# Fitting a helical minibinder to a DUF3617 protein

How does a small helical protein grip a β-sheet that mixes oily side chains with arginines, serines and glycine-rich loops? It has to cover the nonpolar patches while giving any polar group it buries a partner to replace water. That is the problem posed by this target, a DUF3617 family protein from Alphaproteobacteria.

Target sequence: MFGQLRPGTWGIRERGEDRARRVCLRSERDLVQLRHRGQSCRRIVIEDNASAATIQYSCGGSGYGRTSIRRESPDLVQLRTDGFDGGAPFSFEAEGRRVGDCR

Starting binder: FKAAIKLMHRMFKEDVKKVNNKKKGELLDAAKEVIKGLKKDVEKEVEDEKEKKALLKMLDNTLKDMKQLVKENQ

Modelled complex:
């Protein structure tokens, strides 16, 4: 799945928010760890095919998440991520759309 | 804490059915590490002793069920 996404800067908009966050897609973790960005986490692939992937990740301490990604085109994905950070759970959906090159 | 524990448990139950036996072991190992971290956070952050004890017991029970789920899905 991740090899079928165009590299570049992606705008990630959480459902219910007006603005997108920008992420430079250099590796799969850039879309997987939206709430634990920059952390070195263990990842376990639950599912990975041409159009979808589900990745569980766990970070040192009590960091935990699962991200499901569906590819609609090389430039468009739908994301769902669930997890928690130190006992504070999160659960949200987001749309990722490629908007340009990374700087 | 209670919502985070239930979330992890539900997701583990779903995911353990989707992966091979080797990955079932990996999922369990990751869960053990996360539960250890949650226990540490509960000890540090929960002031009420009755609630702390209940949360620690809930974590222990959750891990026991996860171990059983791996066994049942092999």

All structures here are predictions, and every effect on binding is computed from them rather than measured.

In the starting model, binder helix 1 runs from target Phe84 and Gly87, past Tyr64, to Arg66 and Ile46. Helix 2 returns across target Ile44 and Arg42 toward Ser62. Each round makes several replacements in the current lead, initially this starting binder, so an outcome belongs to the whole set.

## Helix 1 and the target's Phe84 and Tyr64

Round 1 makes p.Ala4Leu/p.Gly37Tyr/p.Glu45His. Judged against the current lead, the variant's predicted hold on the target is looser. Leu4 adds target Pro89 to alanine's contacts and Tyr37 leans on target Gly61, while His45 stays out of contact. However, binder Phe1, Leu7 and Met8 lose target Gly87, Asp82 and Phe84, respectively. The extra bulk may push helix 1 out of its seat.

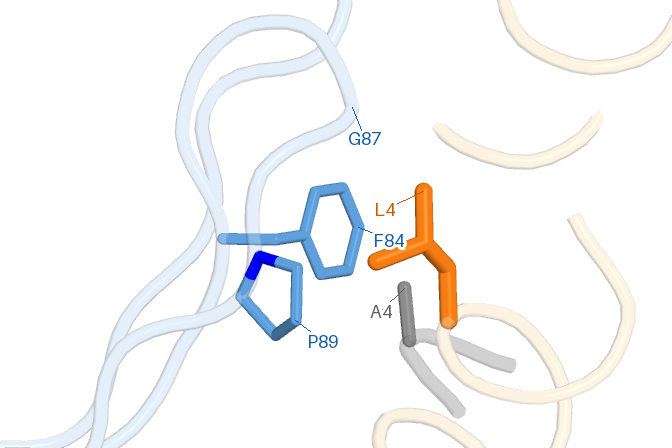
p.Ala4Leu beside target Phe84, Gly87 and Pro89, with the old side chain gray, the new one orange and target residues blue. These views use one predicted model apiece and draw its polar contacts as dashes; the text goes by what most predictions agree on, which may be fewer bonds.

If round 2's p.Phe1Leu/p.Met11Leu/p.Val19Met/p.Lys23Arg goes ahead, the current lead is expected to remain the better binder. Positions 1, 19 and 23 keep their partners. Leu11 still covers target Tyr64 and Arg66 but misses Asp82, which methionine reached. Binder Glu14 also loses its salt bridge to target Arg66, and Leu27 leaves target Ile46. Even conservative replacements can disturb their neighbors.

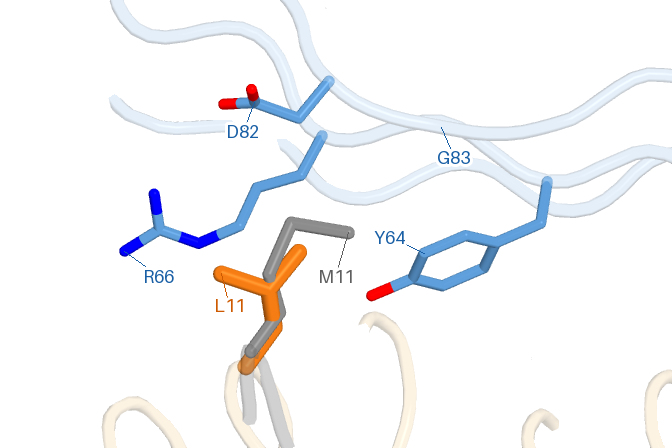
p.Met11Leu with target Tyr64, Arg66, Asp82 and Gly83.

## Around the target's two arginines

Predicted affinity after round 3's p.Val19Ala/p.Glu26Arg/p.Glu33Lys is sharply reduced. No reliable complex emerges, so only the old contacts offer clues. Val19 covered target Ile46, Glu26 lay against Ile44, and Glu33 paired with Arg42. Turning two acids into bases near that arginine plausibly trades attraction for repulsion.

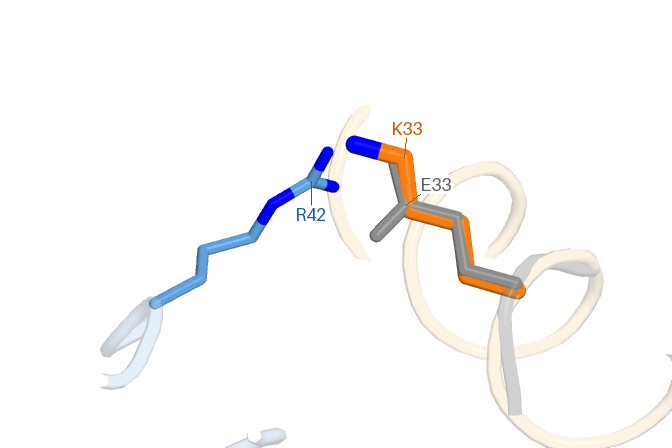
p.Glu33Lys near target Arg42, with the variant laid onto the earlier design's pose.

In round 4, modelled binding by the p.Leu7Phe/p.Lys23Phe/p.Asp29Lys/p.Asp41Pro variant trails that of the current lead. Phe7 keeps target Asp82 but loses Gly83. Phe23 and Pro41 cannot make the side-chain hydrogen bonds that lysine and aspartate made to the target's Val45 backbone and Ser62. Lys29 brings positive charge near target Arg42. New salt bridges from binder Lys18 and Glu26 apparently do not compensate.

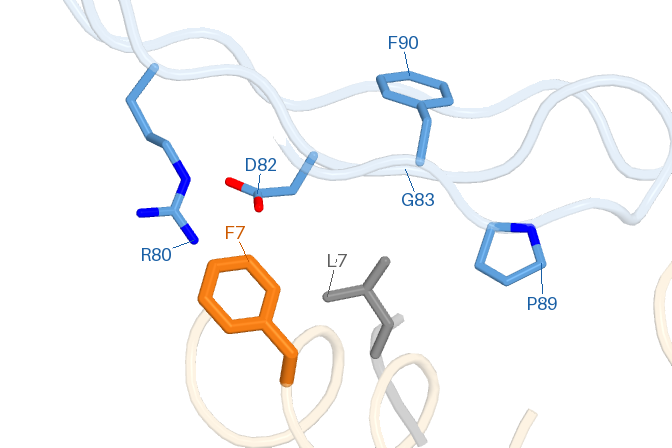
p.Leu7Phe with target Arg80, Asp82, Gly83, Pro89 and Phe90.

The short version for round 5's p.Glu26Lys/p.Asp29Ala/p.Glu33Gly/p.Val34Leu: much worse binding is predicted. The model finds no convincing placement. Three acids disappear from around target Arg42, glycine may weaken helix 2, and leucine needs more room than Val34 took against target Tyr64 and Phe84. Any of these could contribute.

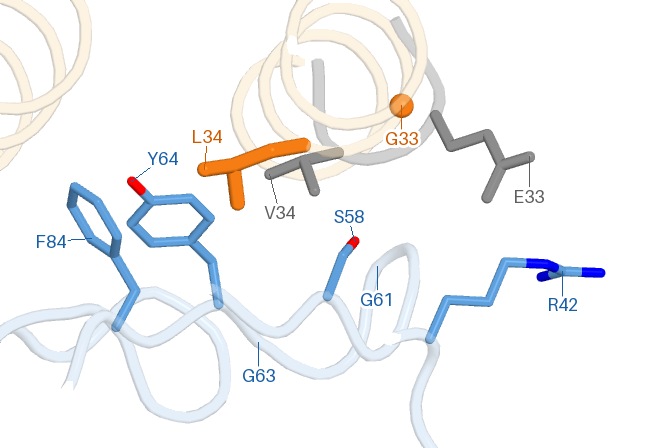
p.Val34Leu/p.Glu33Gly with target Arg42, Ser58, Gly61, Gly63, Tyr64 and Phe84.

Round 6 introduces p.Ala3Pro/p.Ala4Gly/p.Asp15Arg/p.Asp29Leu, and the computed hold on the target is far looser. Again the binding position is uncertain. Asp15 formed a salt bridge with target Arg66, which an arginine would be expected to repel. Proline and glycine may also fray helix 1 where Ala4 met target Phe84 and Gly87.

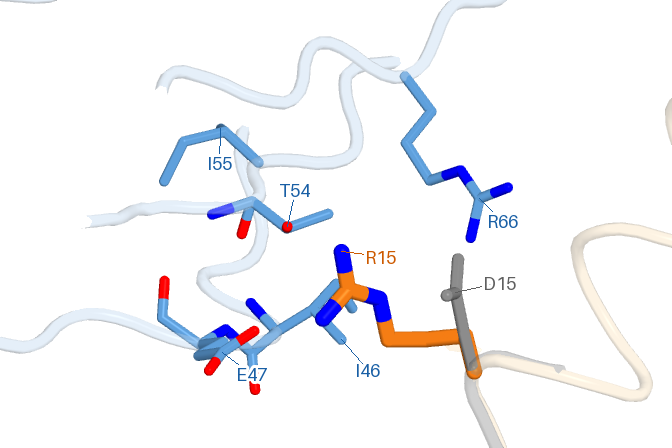
p.Asp15Arg, laid onto the earlier design's pose, with target Ile46, Glu47, Thr54, Ile55 and Arg66.

## The binding face of helix 2

If p.Glu26Asp/p.Leu27Ile/p.Leu38Thr goes ahead in round 7, the current lead should, by prediction, still bind better. Asp26 only grazes target Arg42 and Ile44. Leu27 spanned target Ile44, Ile46 and Gln56, whereas Ile27 keeps just Ile44, and Thr38 scarcely reaches target Phe84. Similar chemistry seems insufficient when a side chain is shorter or branches closer to the backbone.

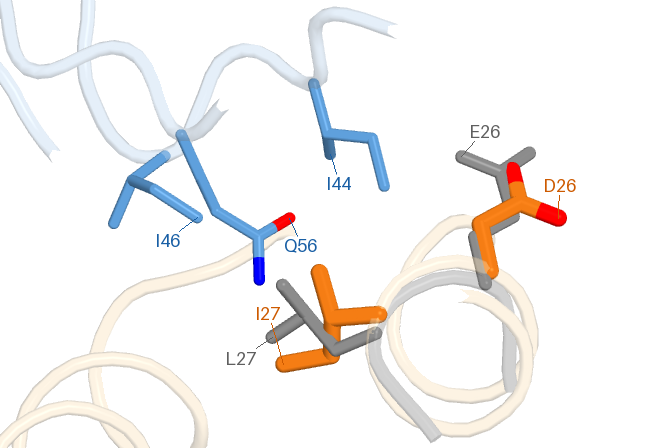
p.Leu27Ile/p.Glu26Asp with target Ile44, Ile46 and Gln56.

Computed affinity after round 8's p.Lys18Glu/p.Glu33Leu/p.Gly37Ala/p.Glu45Arg is essentially unchanged. Leu33 gives up the salt bridge to target Arg42. In exchange, Glu18 removes a positive charge near target Arg66, Ala37 settles against target Gly61 and Ser62, and Arg45 hydrogen-bonds to the backbone of target Gly86. Gains and losses may cancel, and the current lead stays.

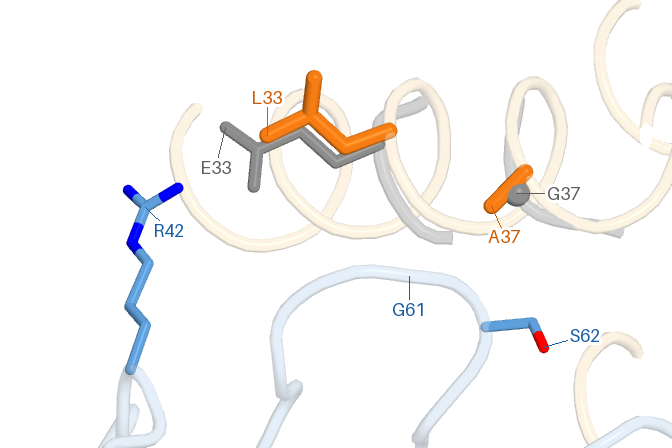
p.Gly37Ala/p.Glu33Leu with target Arg42, Gly61 and Ser62.

In round 9, predicted binding by the p.Lys23Arg/p.Glu26Lys/p.Glu33Tyr/p.Val34Ile variant falls far behind that of the current lead. There is no dependable complex to inspect. As in rounds 3 and 5, position 26 turns positive while position 33 loses its acid, suggesting that this combination suits target Arg42 poorly. The separate effects of Arg23 and Ile34 are unknown.

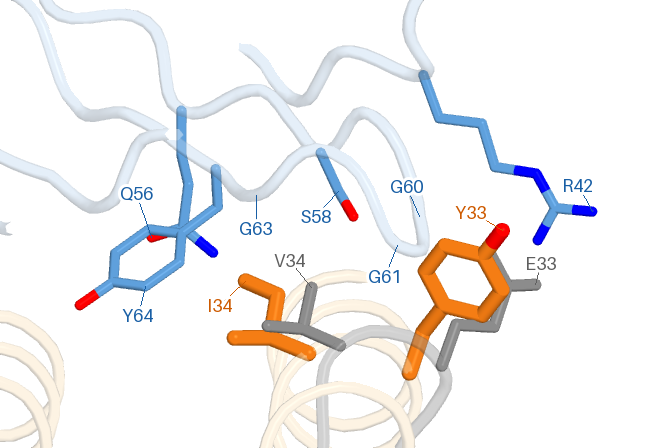
p.Val34Ile/p.Glu33Tyr with target Arg42, Gln56, Ser58, Gly60, Gly61, Gly63 and Tyr64.

For round 10's p.Met11Glu/p.Lys23Leu/p.Glu26Trp/p.Ala30Tyr, the short version is a large predicted loss of binding. The variant cannot be placed with confidence. Two large rings arrive where Glu26 and little Ala30 lay against target Ile44 and Arg42, which may crowd the interface. Glu11 puts charge where methionine covered target Tyr64, and Leu23 cannot reproduce lysine's hydrogen bond.

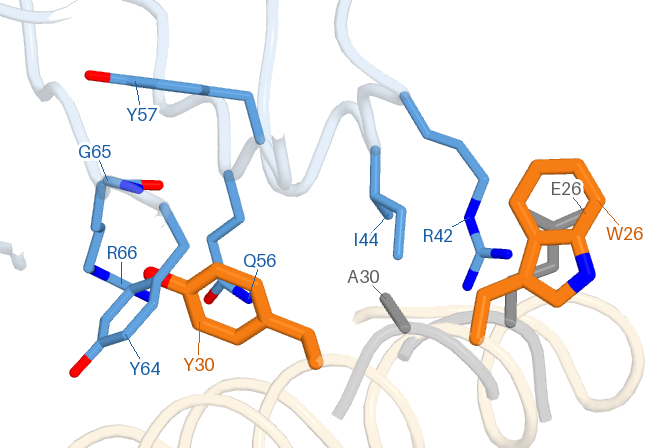
p.Ala30Tyr/p.Glu26Trp with target Arg42, Ile44, Gln56, Tyr57, Tyr64, Gly65 and Arg66.

With round 11's p.Ala30Pro/p.Glu33Phe/p.Leu38Ile, the modelled grip is much looser than the current lead's. Position 30 shifts from target Arg42 to Ile44, Phe33 forfeits the salt bridge, and Ile38 keeps target Phe84 but loses Ser62. Hydrogen bonds from binder Lys23 and the Glu26 backbone also vanish. Proline lacks the amide hydrogen a helix needs, so it may distort this whole stretch.

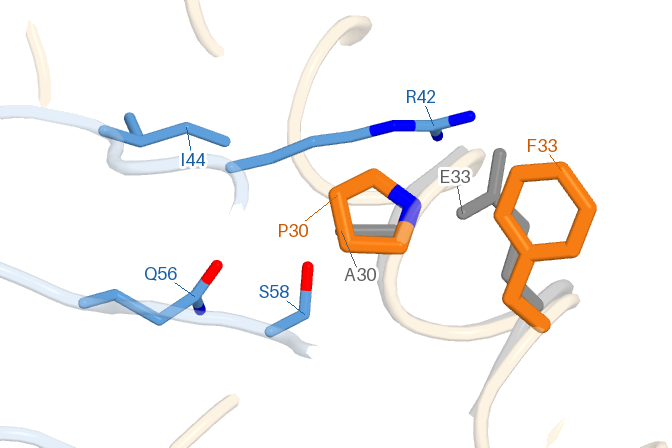
p.Ala30Pro/p.Glu33Phe with target Arg42, Ile44, Gln56 and Ser58.

If round 12's p.Glu26Ile/p.Leu38Asn/p.Asp41Phe goes ahead, the model expects the current lead to stay the stronger binder. Ile26 retains target Ile44, but its backbone no longer bonds to Arg42. Asn38 sets a polar amide against target Phe84, and Phe41 trades a hydrogen bond with target Ser62 for contact with Gly87. Helix 1 gains some contacts and loses others, including Met11's with target Tyr64, suggesting that the binder shifts.

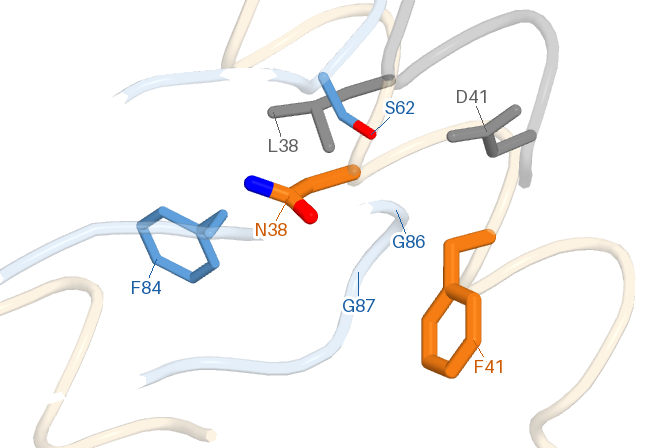
p.Leu38Asn/p.Asp41Phe with target Ser62, Phe84, Gly86 and Gly87.

## The target's Gln56 and Ser62 neighborhoods

Predicted affinity after round 13's p.Asp15Asn/p.Asn21Asp/p.Gly37Ser/p.Lys44Glu is improved. Asn15 exchanges the salt bridge for hydrogen bonds to target Gln56 and Arg66. Where glycine hardly reached the target, Ser37 nestles against Gly61 and Ser62 and bonds to the Gly61 backbone. A small hydroxyl plausibly suits a loop with so much accessible backbone. Binder Asp21 and Glu44 make no lasting contact. All four replacements carry forward into the new current lead.

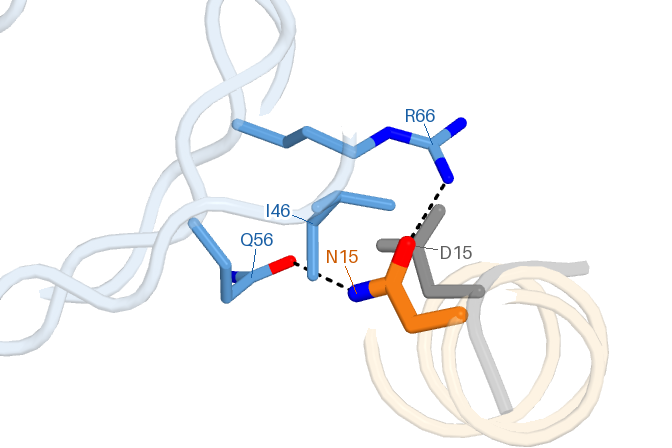
p.Asp15Asn with target Ile46, Gln56 and Arg66.

In round 14, computed binding by the p.Lys23Tyr/p.Glu26Lys/p.Asp29Ser/p.Ser37Arg variant lags far behind that of the current lead. No trustworthy arrangement is found. Arginine may be too large for Ser37's place against the target loop. Lysine's bond to target Val45 is also put at risk, and the surroundings of target Arg42 again become more positive.

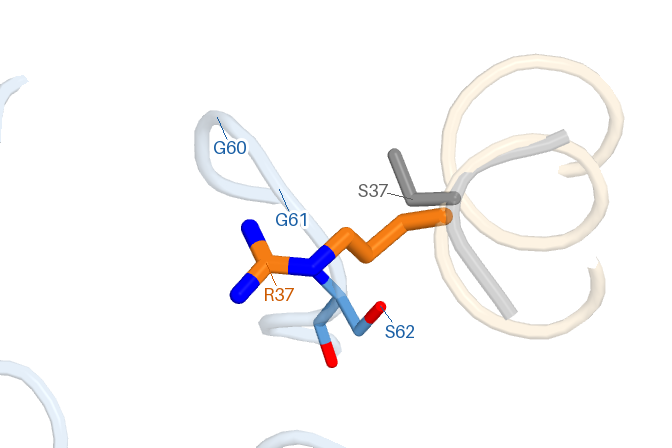
p.Ser37Arg near target Gly60, Gly61 and Ser62, with the variant laid onto the earlier design's pose.

The short version for round 15's p.Phe1Tyr/p.Leu7Thr/p.Met11Glu/p.Asn15Asp: worse binding is expected. Glu11 and Asp15 both form salt bridges with target Arg66, but binder Glu14 loses its own. Glu11 also abandons target Tyr64 and sits near the like-charged Asp82, while Tyr1 and Thr7 make only glancing contact. Another acid seems a poor substitute for nonpolar coverage.

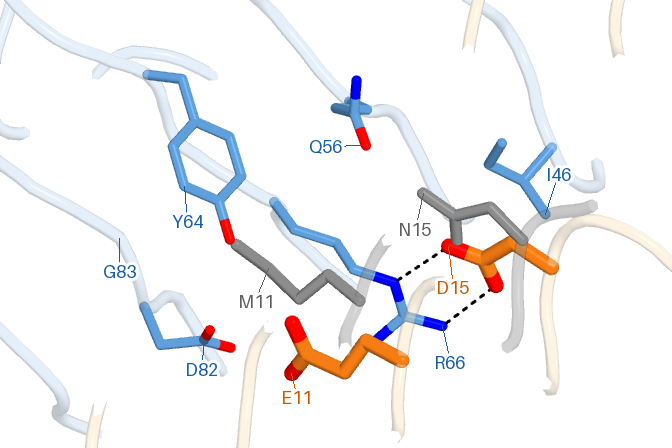
p.Met11Glu/p.Asn15Asp with target Ile46, Gln56, Tyr64, Arg66, Asp82 and Gly83.

Round 16 makes p.Met11Ile/p.Asn15Asp/p.Val34Gln. Against the current lead, the predicted hold is firmer. Ile11 adds target Gln56 to Tyr64 and Arg66, and Asp15 restores the Arg66 salt bridge while keeping the bond to Gln56. Gln34 preserves valine's packing on target Tyr64 and Phe84, and its amide bonds to Ser58 and the backbones of Cys59 and Gly63. Binder Ser37 switches its hydrogen bonding to target Ser62.

Glutamine's reach to several polar partners is an attractive explanation, though it is never tested alone. Asp15 appears in both this round and the last, so its presence does not decide the outcome. All three replacements join the current lead.

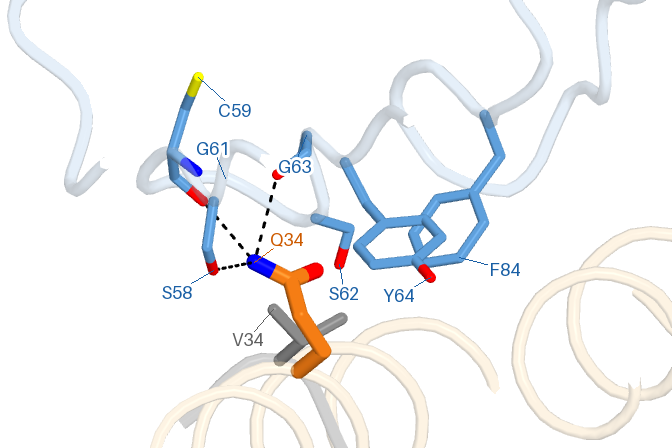
p.Val34Gln with target Ser58, Cys59, Gly61, Ser62, Gly63, Tyr64 and Phe84.

If round 17's p.Ile11Val/p.Ala30Phe/p.Gln34Phe/p.Ser37Trp goes ahead, the current lead is predicted to bind far better than the variant. Phe30 spreads widely over the target's strands, but Phe34 and Trp37 lose the hydrogen bonds that glutamine and serine made. Val11 keeps only target Arg66, and binder Phe1 and Ala4 leave target Gly87. Added aromatic surface apparently cannot replace a close polar fit.

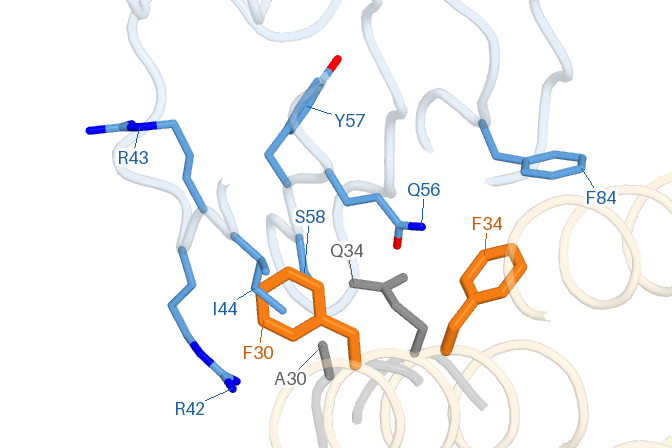
p.Gln34Phe/p.Ala30Phe with target Arg42, Arg43, Ile44, Gln56, Tyr57, Ser58 and Phe84.

## The whole interface

The best design comes from round 16 and is predicted to bind far better than the start, with a confidently modelled interface. Its net replacements are p.Met11Ile/p.Asn21Asp/p.Val34Gln/p.Gly37Ser/p.Lys44Glu, since position 15 has returned to aspartate.

Final binder: FKAAIKLMHRIFKEDVKKVNDKKKGELLDAAKEQIKSLKKDVEEEVEDEKEKKALLKMLDNTLKDMKQLVKENQ

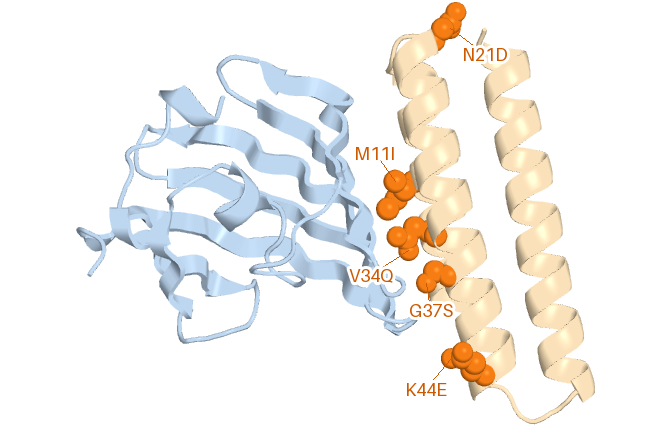
The final complex, with the target pale blue, the binder pale orange and side chains that differ from the start as orange spheres.

The predictions favor a nonpolar footing: binder Ala4, Leu7, Met8, Ile11 and Leu38 over the target's Tyr64 and Phe84 region, and Val19 and Leu27 over its isoleucines. Beside this, they favor neutral hydrogen-bonding side chains, a long glutamine at 34 and a small serine at 37, facing the target from Ser58 to Gly63. Binder Lys23 and Asp41 add hydrogen bonds at either end of that helix's contact face.

They also favor acids near the target's arginines: Glu14 and Asp15 for Arg66, and Glu26 and Glu33 around Arg42, although positions 15 and 33 can be neutral in some combinations. They argue against added positive charge at 15 or 26, an acid at 11, bulky side chains at 30 or 37, and proline within the helices. Because replacements always come in groups, these preferences are inferences from recurring patterns in the models.